Student: The target is a glutaredoxin domain-containing protein from unclassified Theionarchaea.

Target sequence: MNYSLDKYTTHVKGENRGNIVMFTLNSCPWCRKTKQLLNTIGVEYSYVDIDCAAREDRQRLMETLEKWNPACIFPTVVINKDQCISGHNQFRIREALEKHQSTVDKEN

Starting binder: STEAVIEILVRILIRLVEARNERKAKAFIRYVQRKFEDNQEDYFAFQRRFHKLMLEDDDFQEAVHAVFFDDDD

Here is the predicted structure of the unmutated complex.
Amino acid sequence: MNYSLDKYTTHVKGENRGNIVMFTLNSCPWCRKTKQLLNTIGVEYSYVDIDCAAREDRQRLMETLEKWNPACIFPTVVINKDQCISGHNQFRIREALEKHQSTVDKEN
Amino acid sequence: STEAVIEILVRILIRLVEARNERKAKAFIRYVQRKFEDNQEDYFAFQRRFHKLMLEDDDFQEAVHAVFFDDDD
């Protein structure tokens, strides 16, 4: 992950079920529902609120999102730097978390 | 065309948000979601246009936050 992503990343404590990074807009209702879902499940995850970033950094953050999800949908949930889930999708998110049990992640 | 329909729907939601009409804005999103339940690409296109304005216009982003801050499940 690039330096700009780390600067704007918020980490949420929880059960380790893999590396979970969510690209969000803070004011997006679909993103807030997904945060609520992850919090209810109780998993560890990180998120980046792109709309809270300084304007000079937003383009780099959007470019990072585009690499994972060219459709640029909010939210995008990236699991283990591999699987990408577009939009608020409780079934897909729960399914992915059951598939991706505890992983060793030495870096972001 | 489908793109023209999406543009109209986005403009309606923008006006509801600018007016701070929380109840109608939330109901309208549910309407659009149902309208495109069999075509997720169109629903995503609707969302992308809305999100793009949020990223380009800080006053609009603030209006969106005010309208949707108390989201329901």

Tutor: All structures and outcomes here are computed predictions, so real binding may differ.

Student: The first round combines p.Phe44Glu, p.His51Tyr and p.Met54Leu. Is the predicted effect on affinity positive, negative or null?

Tutor: Negative, so the starting design remains our baseline. There, binder Phe44 touches target Ile73 and Ser86, binder His51 meets target Leu25, Cys28, Trp30 and Phe74, and binder Met54 touches target Leu25 and Ser27. Charge may suit this largely nonpolar surface poorly, but the variant cannot be placed reliably and no change is isolated.

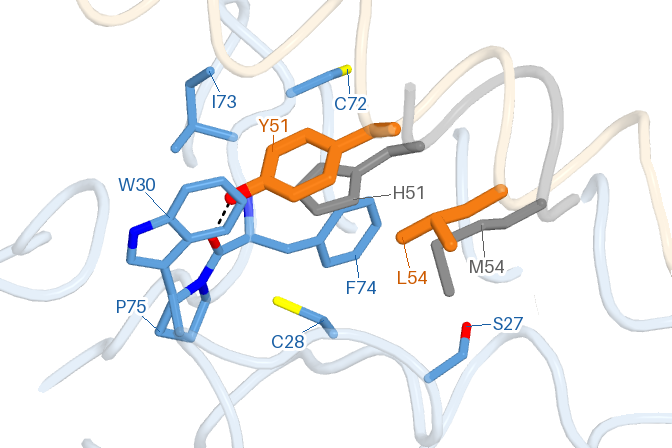
Changes p.His51Tyr and p.Met54Leu near target Cys28, Trp30 and Phe74, with old side chains gray, new ones orange and target residues blue. Dashes in these pictures mark polar contacts in a single prediction; only those that persist from model to model count as bonds in the text.

Student: How does p.Tyr43Arg with p.His51Arg and p.His65Gln stack up on modelled binding?

Tutor: Far behind. In the baseline, binder Tyr43 and His65 hydrogen-bond to target Trp30 and Ser27, respectively. Replacing both while putting charge at position 51 may be costly, though no dependable arrangement emerges.

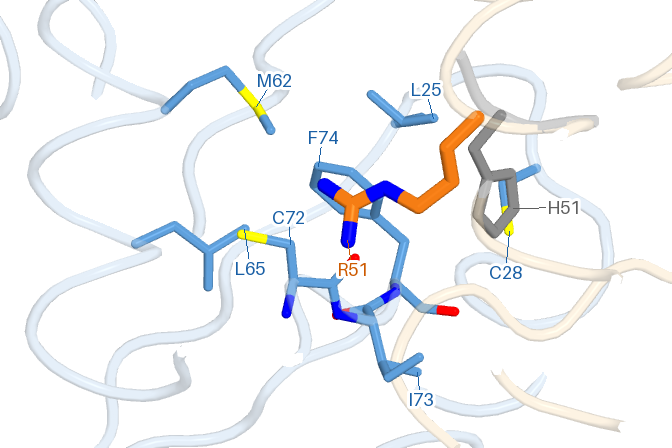
Change p.His51Arg, overlaid on the earlier pose, near target Leu25, Cys28 and Phe74.

Student: Is binding expected to be stronger or weaker with p.Gln61Lys?

Tutor: Stronger, and it becomes the baseline. In the binder's fourth helix, Gln61 hydrogen-bonds to target Ser27 and Asp51. Lysine bonds to that aspartate's backbone, and its attraction to the acid plausibly outweighs repulsion from nearby target Arg58.

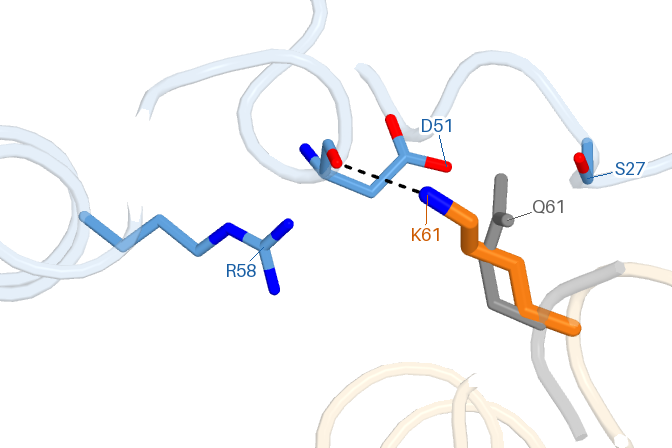
Change p.Gln61Lys beside target Ser27, Asp51 and Arg58.

Student: What is the predicted effect of p.Phe68Leu on affinity?

Tutor: Negative. Leucine still touches target Pro29, while a backbone hydrogen bond to target Arg32 passes from binder position 68 to Phe69. An aromatic ring may cover the proline better in this setting.

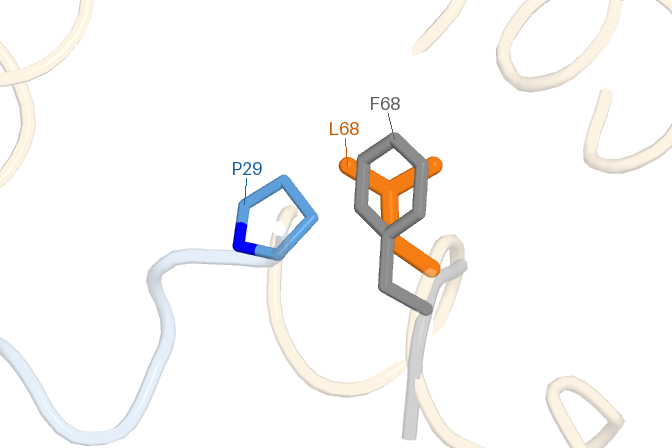
Change p.Phe68Leu beside target Pro29.

Student: How does p.Asp58His with p.Phe68Tyr and p.Phe69Tyr compare with the baseline?

Tutor: Behind it on predicted binding. Binder position 58 loses its salt bridge to target Arg55. Binder Tyr68 keeps target Pro29, but Tyr69 leaves target Ser27 and Cys28 and only grazes Arg32. These losses may outweigh gains that include a salt bridge from binder Lys61 to target Asp51.

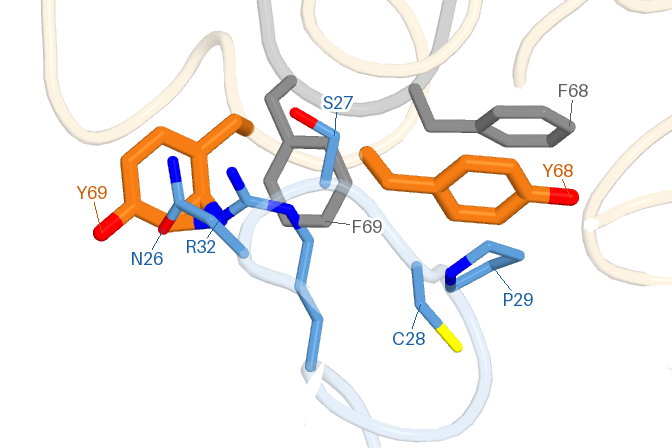
Changes p.Phe69Tyr and p.Phe68Tyr near target Ser27, Pro29 and Arg32.

Student: Stronger or weaker for p.Ile29Leu, p.His65Val and p.Phe68Leu together?

Tutor: Far weaker, by prediction. The original residues touch target Trp30, Ser27 and Pro29, respectively. Valine cannot reproduce histidine's side-chain hydrogen bond, but without a trustworthy complex the blame stays unassigned.

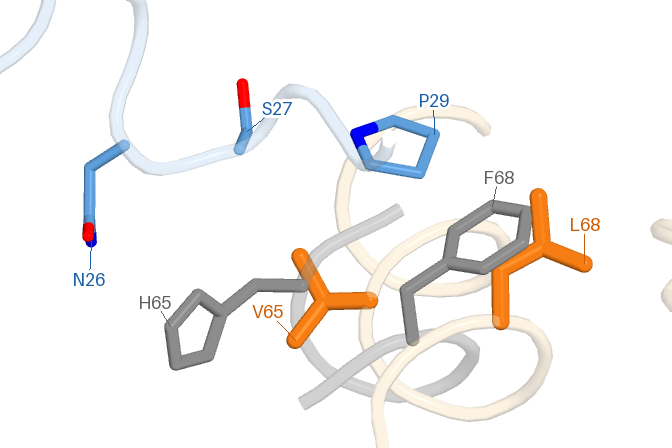
Changes p.Phe68Leu and p.His65Val near target Asn26, Ser27 and Pro29.

Student: Is p.Gln47Arg positive, negative or null for computed affinity?

Tutor: Strongly negative. Gln47, in the binder's third helix, lies against target Trp30. A longer, charged side chain may not fit there, although the variant's placement is uncertain.

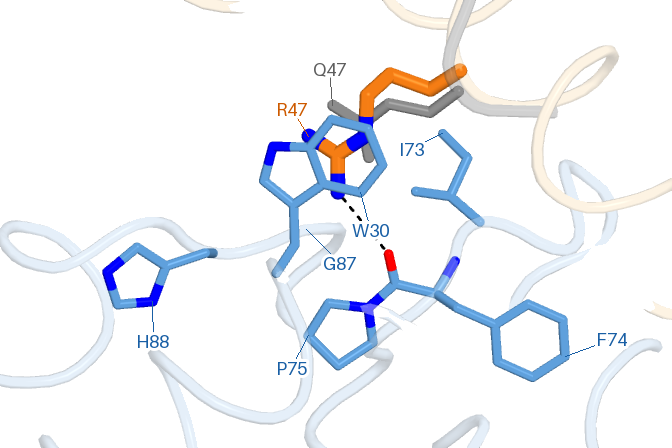
Change p.Gln47Arg near target Trp30, Ile73 and Phe74.

Student: Where does p.His51Trp stand on predicted binding?

Tutor: Far behind the baseline, with no reliable placement. Tryptophan's double ring is probably too bulky for histidine's space among target Leu25, Cys28, Trp30 and Phe74.

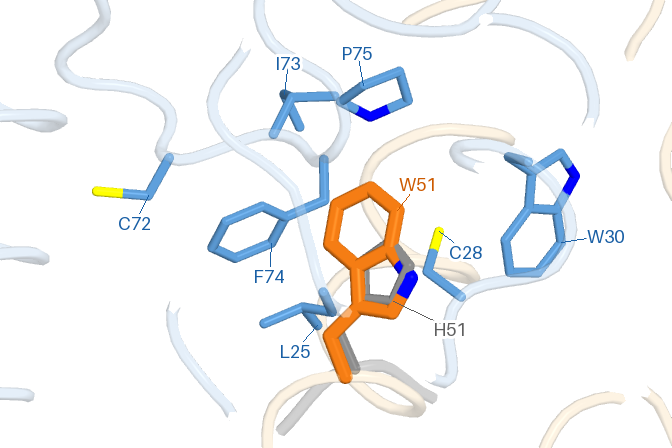
Change p.His51Trp among target Leu25, Cys28, Trp30 and Phe74.

Student: Pick the word for modelled binding with p.His51Tyr alone: stronger or weaker?

Tutor: Weaker. Tyrosine keeps histidine's partners and even hydrogen-bonds to the backbone of target Phe74. However, binder Met54 loses target Cys28, and binder Leu55 loses target Leu25, suggesting that the larger ring displaces its neighbours.

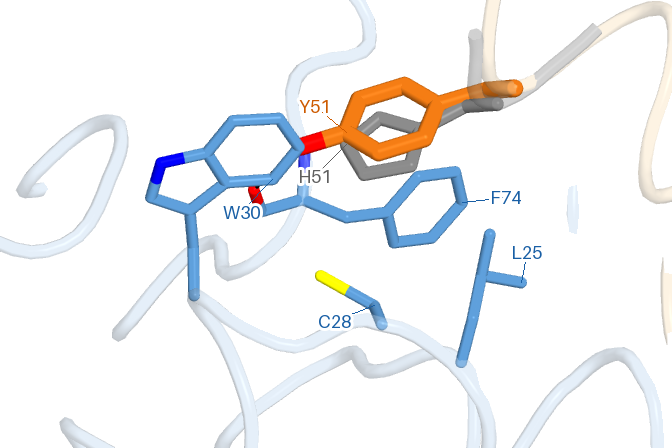
Change p.His51Tyr among target Leu25, Cys28, Trp30 and Phe74.

Student: What effect on affinity is expected from p.Ile29Gln?

Tutor: A negative one. This position in the binder's second helix still touches target Trp30, but binder Phe46 no longer does. Polar glutamine may support the cluster around that ring less well.

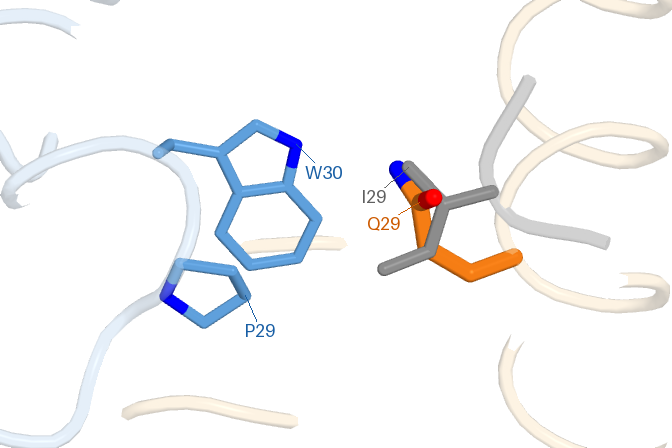
Change p.Ile29Gln beside target Pro29 and Trp30.

Student: How does the round combining p.Tyr43Leu, p.Phe50Leu and p.Phe68Leu stack up?

Tutor: Ahead on predicted binding, so all three enter the baseline. Binder Leu43 only brushes target Trp30, losing tyrosine's hydrogen bond, but binder Gln33 now bonds to that ring and rests against it. Binder Leu50 and Leu68 keep target Trp30 and Pro29, respectively. Smaller side chains may allow repacking, but none earns individual credit, and p.Phe68Leu alone is unfavorable.

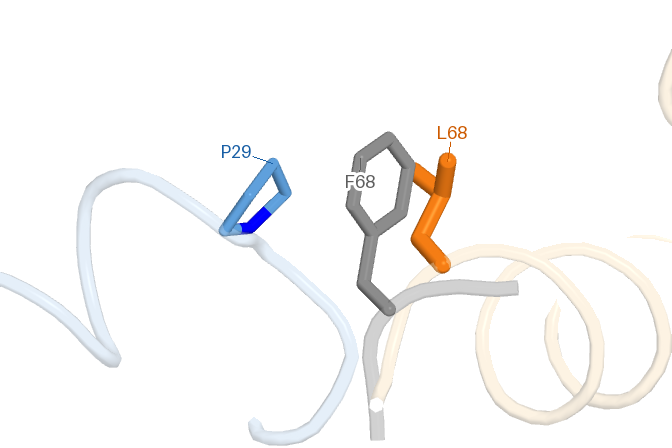
Change p.Phe68Leu beside target Pro29.

Student: Stronger or weaker with p.Ile29Leu alone?

Tutor: Weaker, as modelled. Leucine touches target Pro29 as well as Trp30, but binder Gln33 loses its packing against that tryptophan, and binder Lys61 approaches the like charge of target Arg58. Isoleucine's shape seems to matter, beyond being nonpolar.

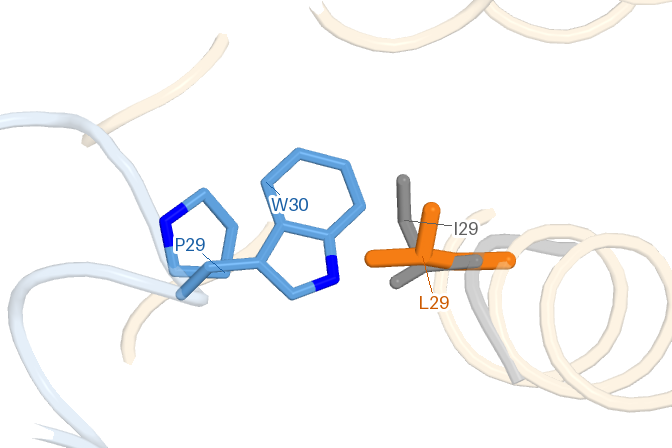
Change p.Ile29Leu beside target Pro29 and Trp30.

Student: Is the predicted effect of p.Gln33Asp positive, negative or null?

Tutor: Strongly positive, and it joins the baseline. Aspartate, in the binder's second helix, keeps the hydrogen bond and packing with target Trp30 and adds a salt bridge to target Lys33. Binder Lys61 also gains one with target Asp51. This charge pairing likely explains the improvement.

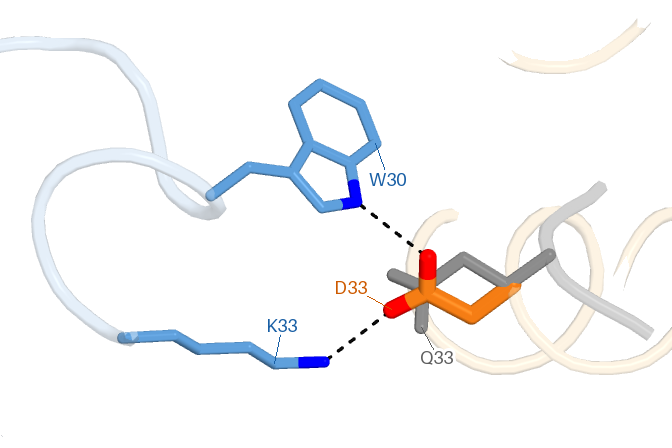
Change p.Gln33Asp beside target Trp30 and Lys33.

Student: How does p.Val64Met compare on computed binding?

Tutor: It falls behind. Valine skims target Ser27, and the longer methionine merely skims Pro29 too. Binder Lys61 trades its salt bridge with target Asp51 for a backbone hydrogen bond and nears target Arg58, so the cost may be indirect.

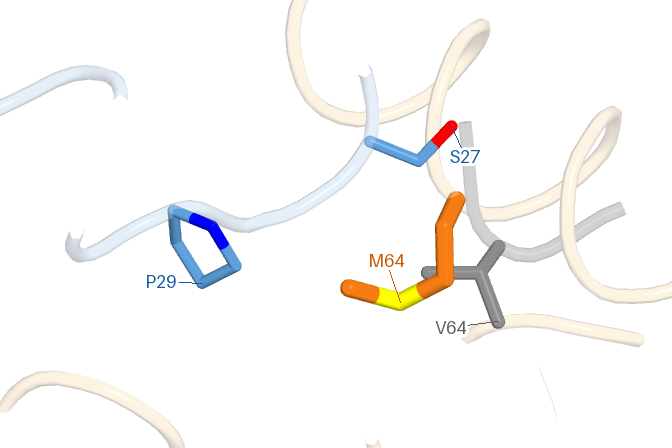
Change p.Val64Met near target Ser27 and Pro29.

Student: Is binding predicted to be stronger or weaker with p.Phe69Asp?

Tutor: Weaker. Phe69, in a binder loop, covers target Ser27, Cys28, Pro29 and Arg32. Aspartate hardly reaches the arginine and forms no salt bridge, while binder Lys61 loses its own. The ring's coverage seems more useful here than charge.

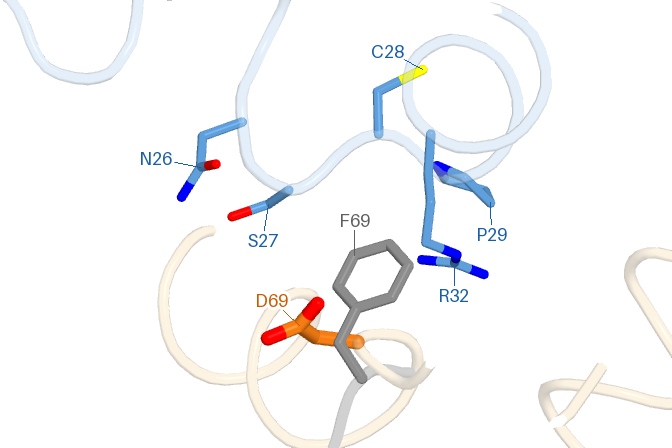
Change p.Phe69Asp near target Ser27, Cys28, Pro29 and Arg32.

Student: What is the expected effect of p.Leu16Ala on affinity?

Tutor: Roughly null, and the baseline keeps leucine. Neither residue, in the binder's first helix, makes a lasting target contact. Binder Asp33 and His65 lose packing against target Trp30 and Asn26, respectively, at no evident cost.

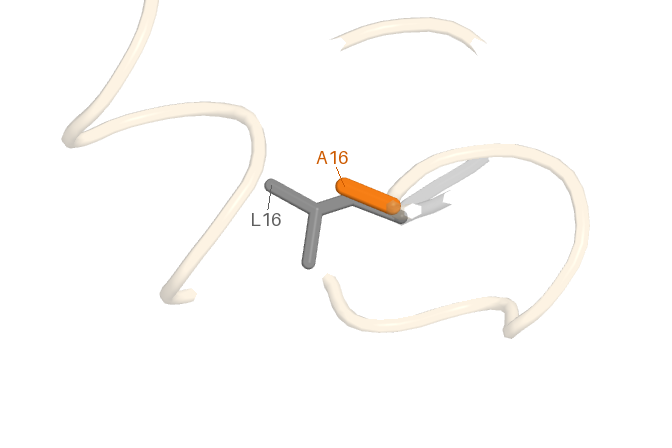
Change p.Leu16Ala, with no target residue near enough to draw.

Student: How does p.Phe69Tyr alone stack up?

Tutor: Behind the baseline on predicted binding. Tyrosine keeps target Arg32 but loses Ser27, Cys28 and Pro29, and binder Lys61 again loses its salt bridge. Even one added hydroxyl seems to disturb the fit.

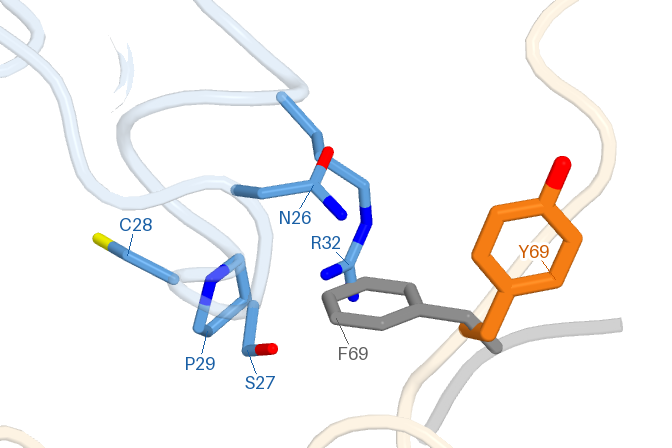
Change p.Phe69Tyr near target Ser27, Cys28, Pro29 and Arg32.

Student: Which design is best overall?

Tutor: The one carrying p.Gln33Asp, p.Tyr43Leu, p.Phe50Leu, p.Gln61Lys and p.Phe68Leu. It is predicted to bind far better than the start, with a confidently modelled interface.

Its sequence: STEAVIEILVRILIRLVEARNERKAKAFIRYVDRKFEDNQEDLFAFQRRLHKLMLEDDDFKEAVHAVLFDDDD

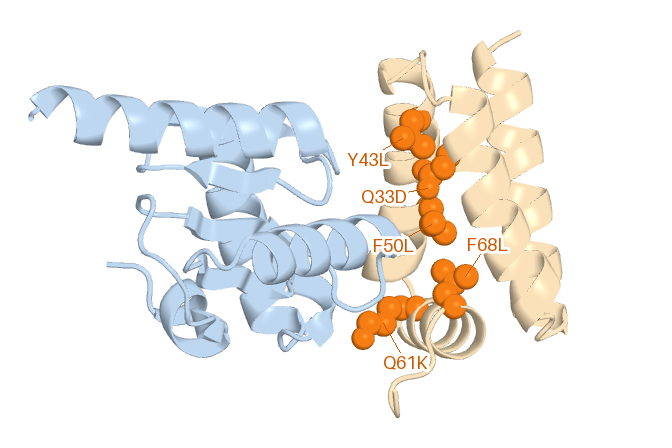
The final complex, with the target pale blue, the binder pale orange and side chains differing from the start as orange spheres.

Student: What does this target want from a binder?

Tutor: The predictions favor close packing around target Trp30, supplied by binder Ile29, Phe46, Gln47 and Leu50, and a compact binder His51 against target Leu25, Cys28 and Phe74. Binder Phe44 covers target Ile73, binder His65 hydrogen-bonds to target Ser27, and binder Phe69 lays a nonpolar ring across target Ser27 to Pro29. The binder's leucines at 43, 50 and 68 are supported only as a set.

Around that core, they favor opposite charges: binder Asp33 with target Lys33, binder Lys61 with target Asp51, and binder Asp58 with target Arg55 and Arg58. In the binder, they argue against larger residues at 51, arginine at 47, leucine or glutamine at 29, methionine at 64, and aspartate or tyrosine at 69.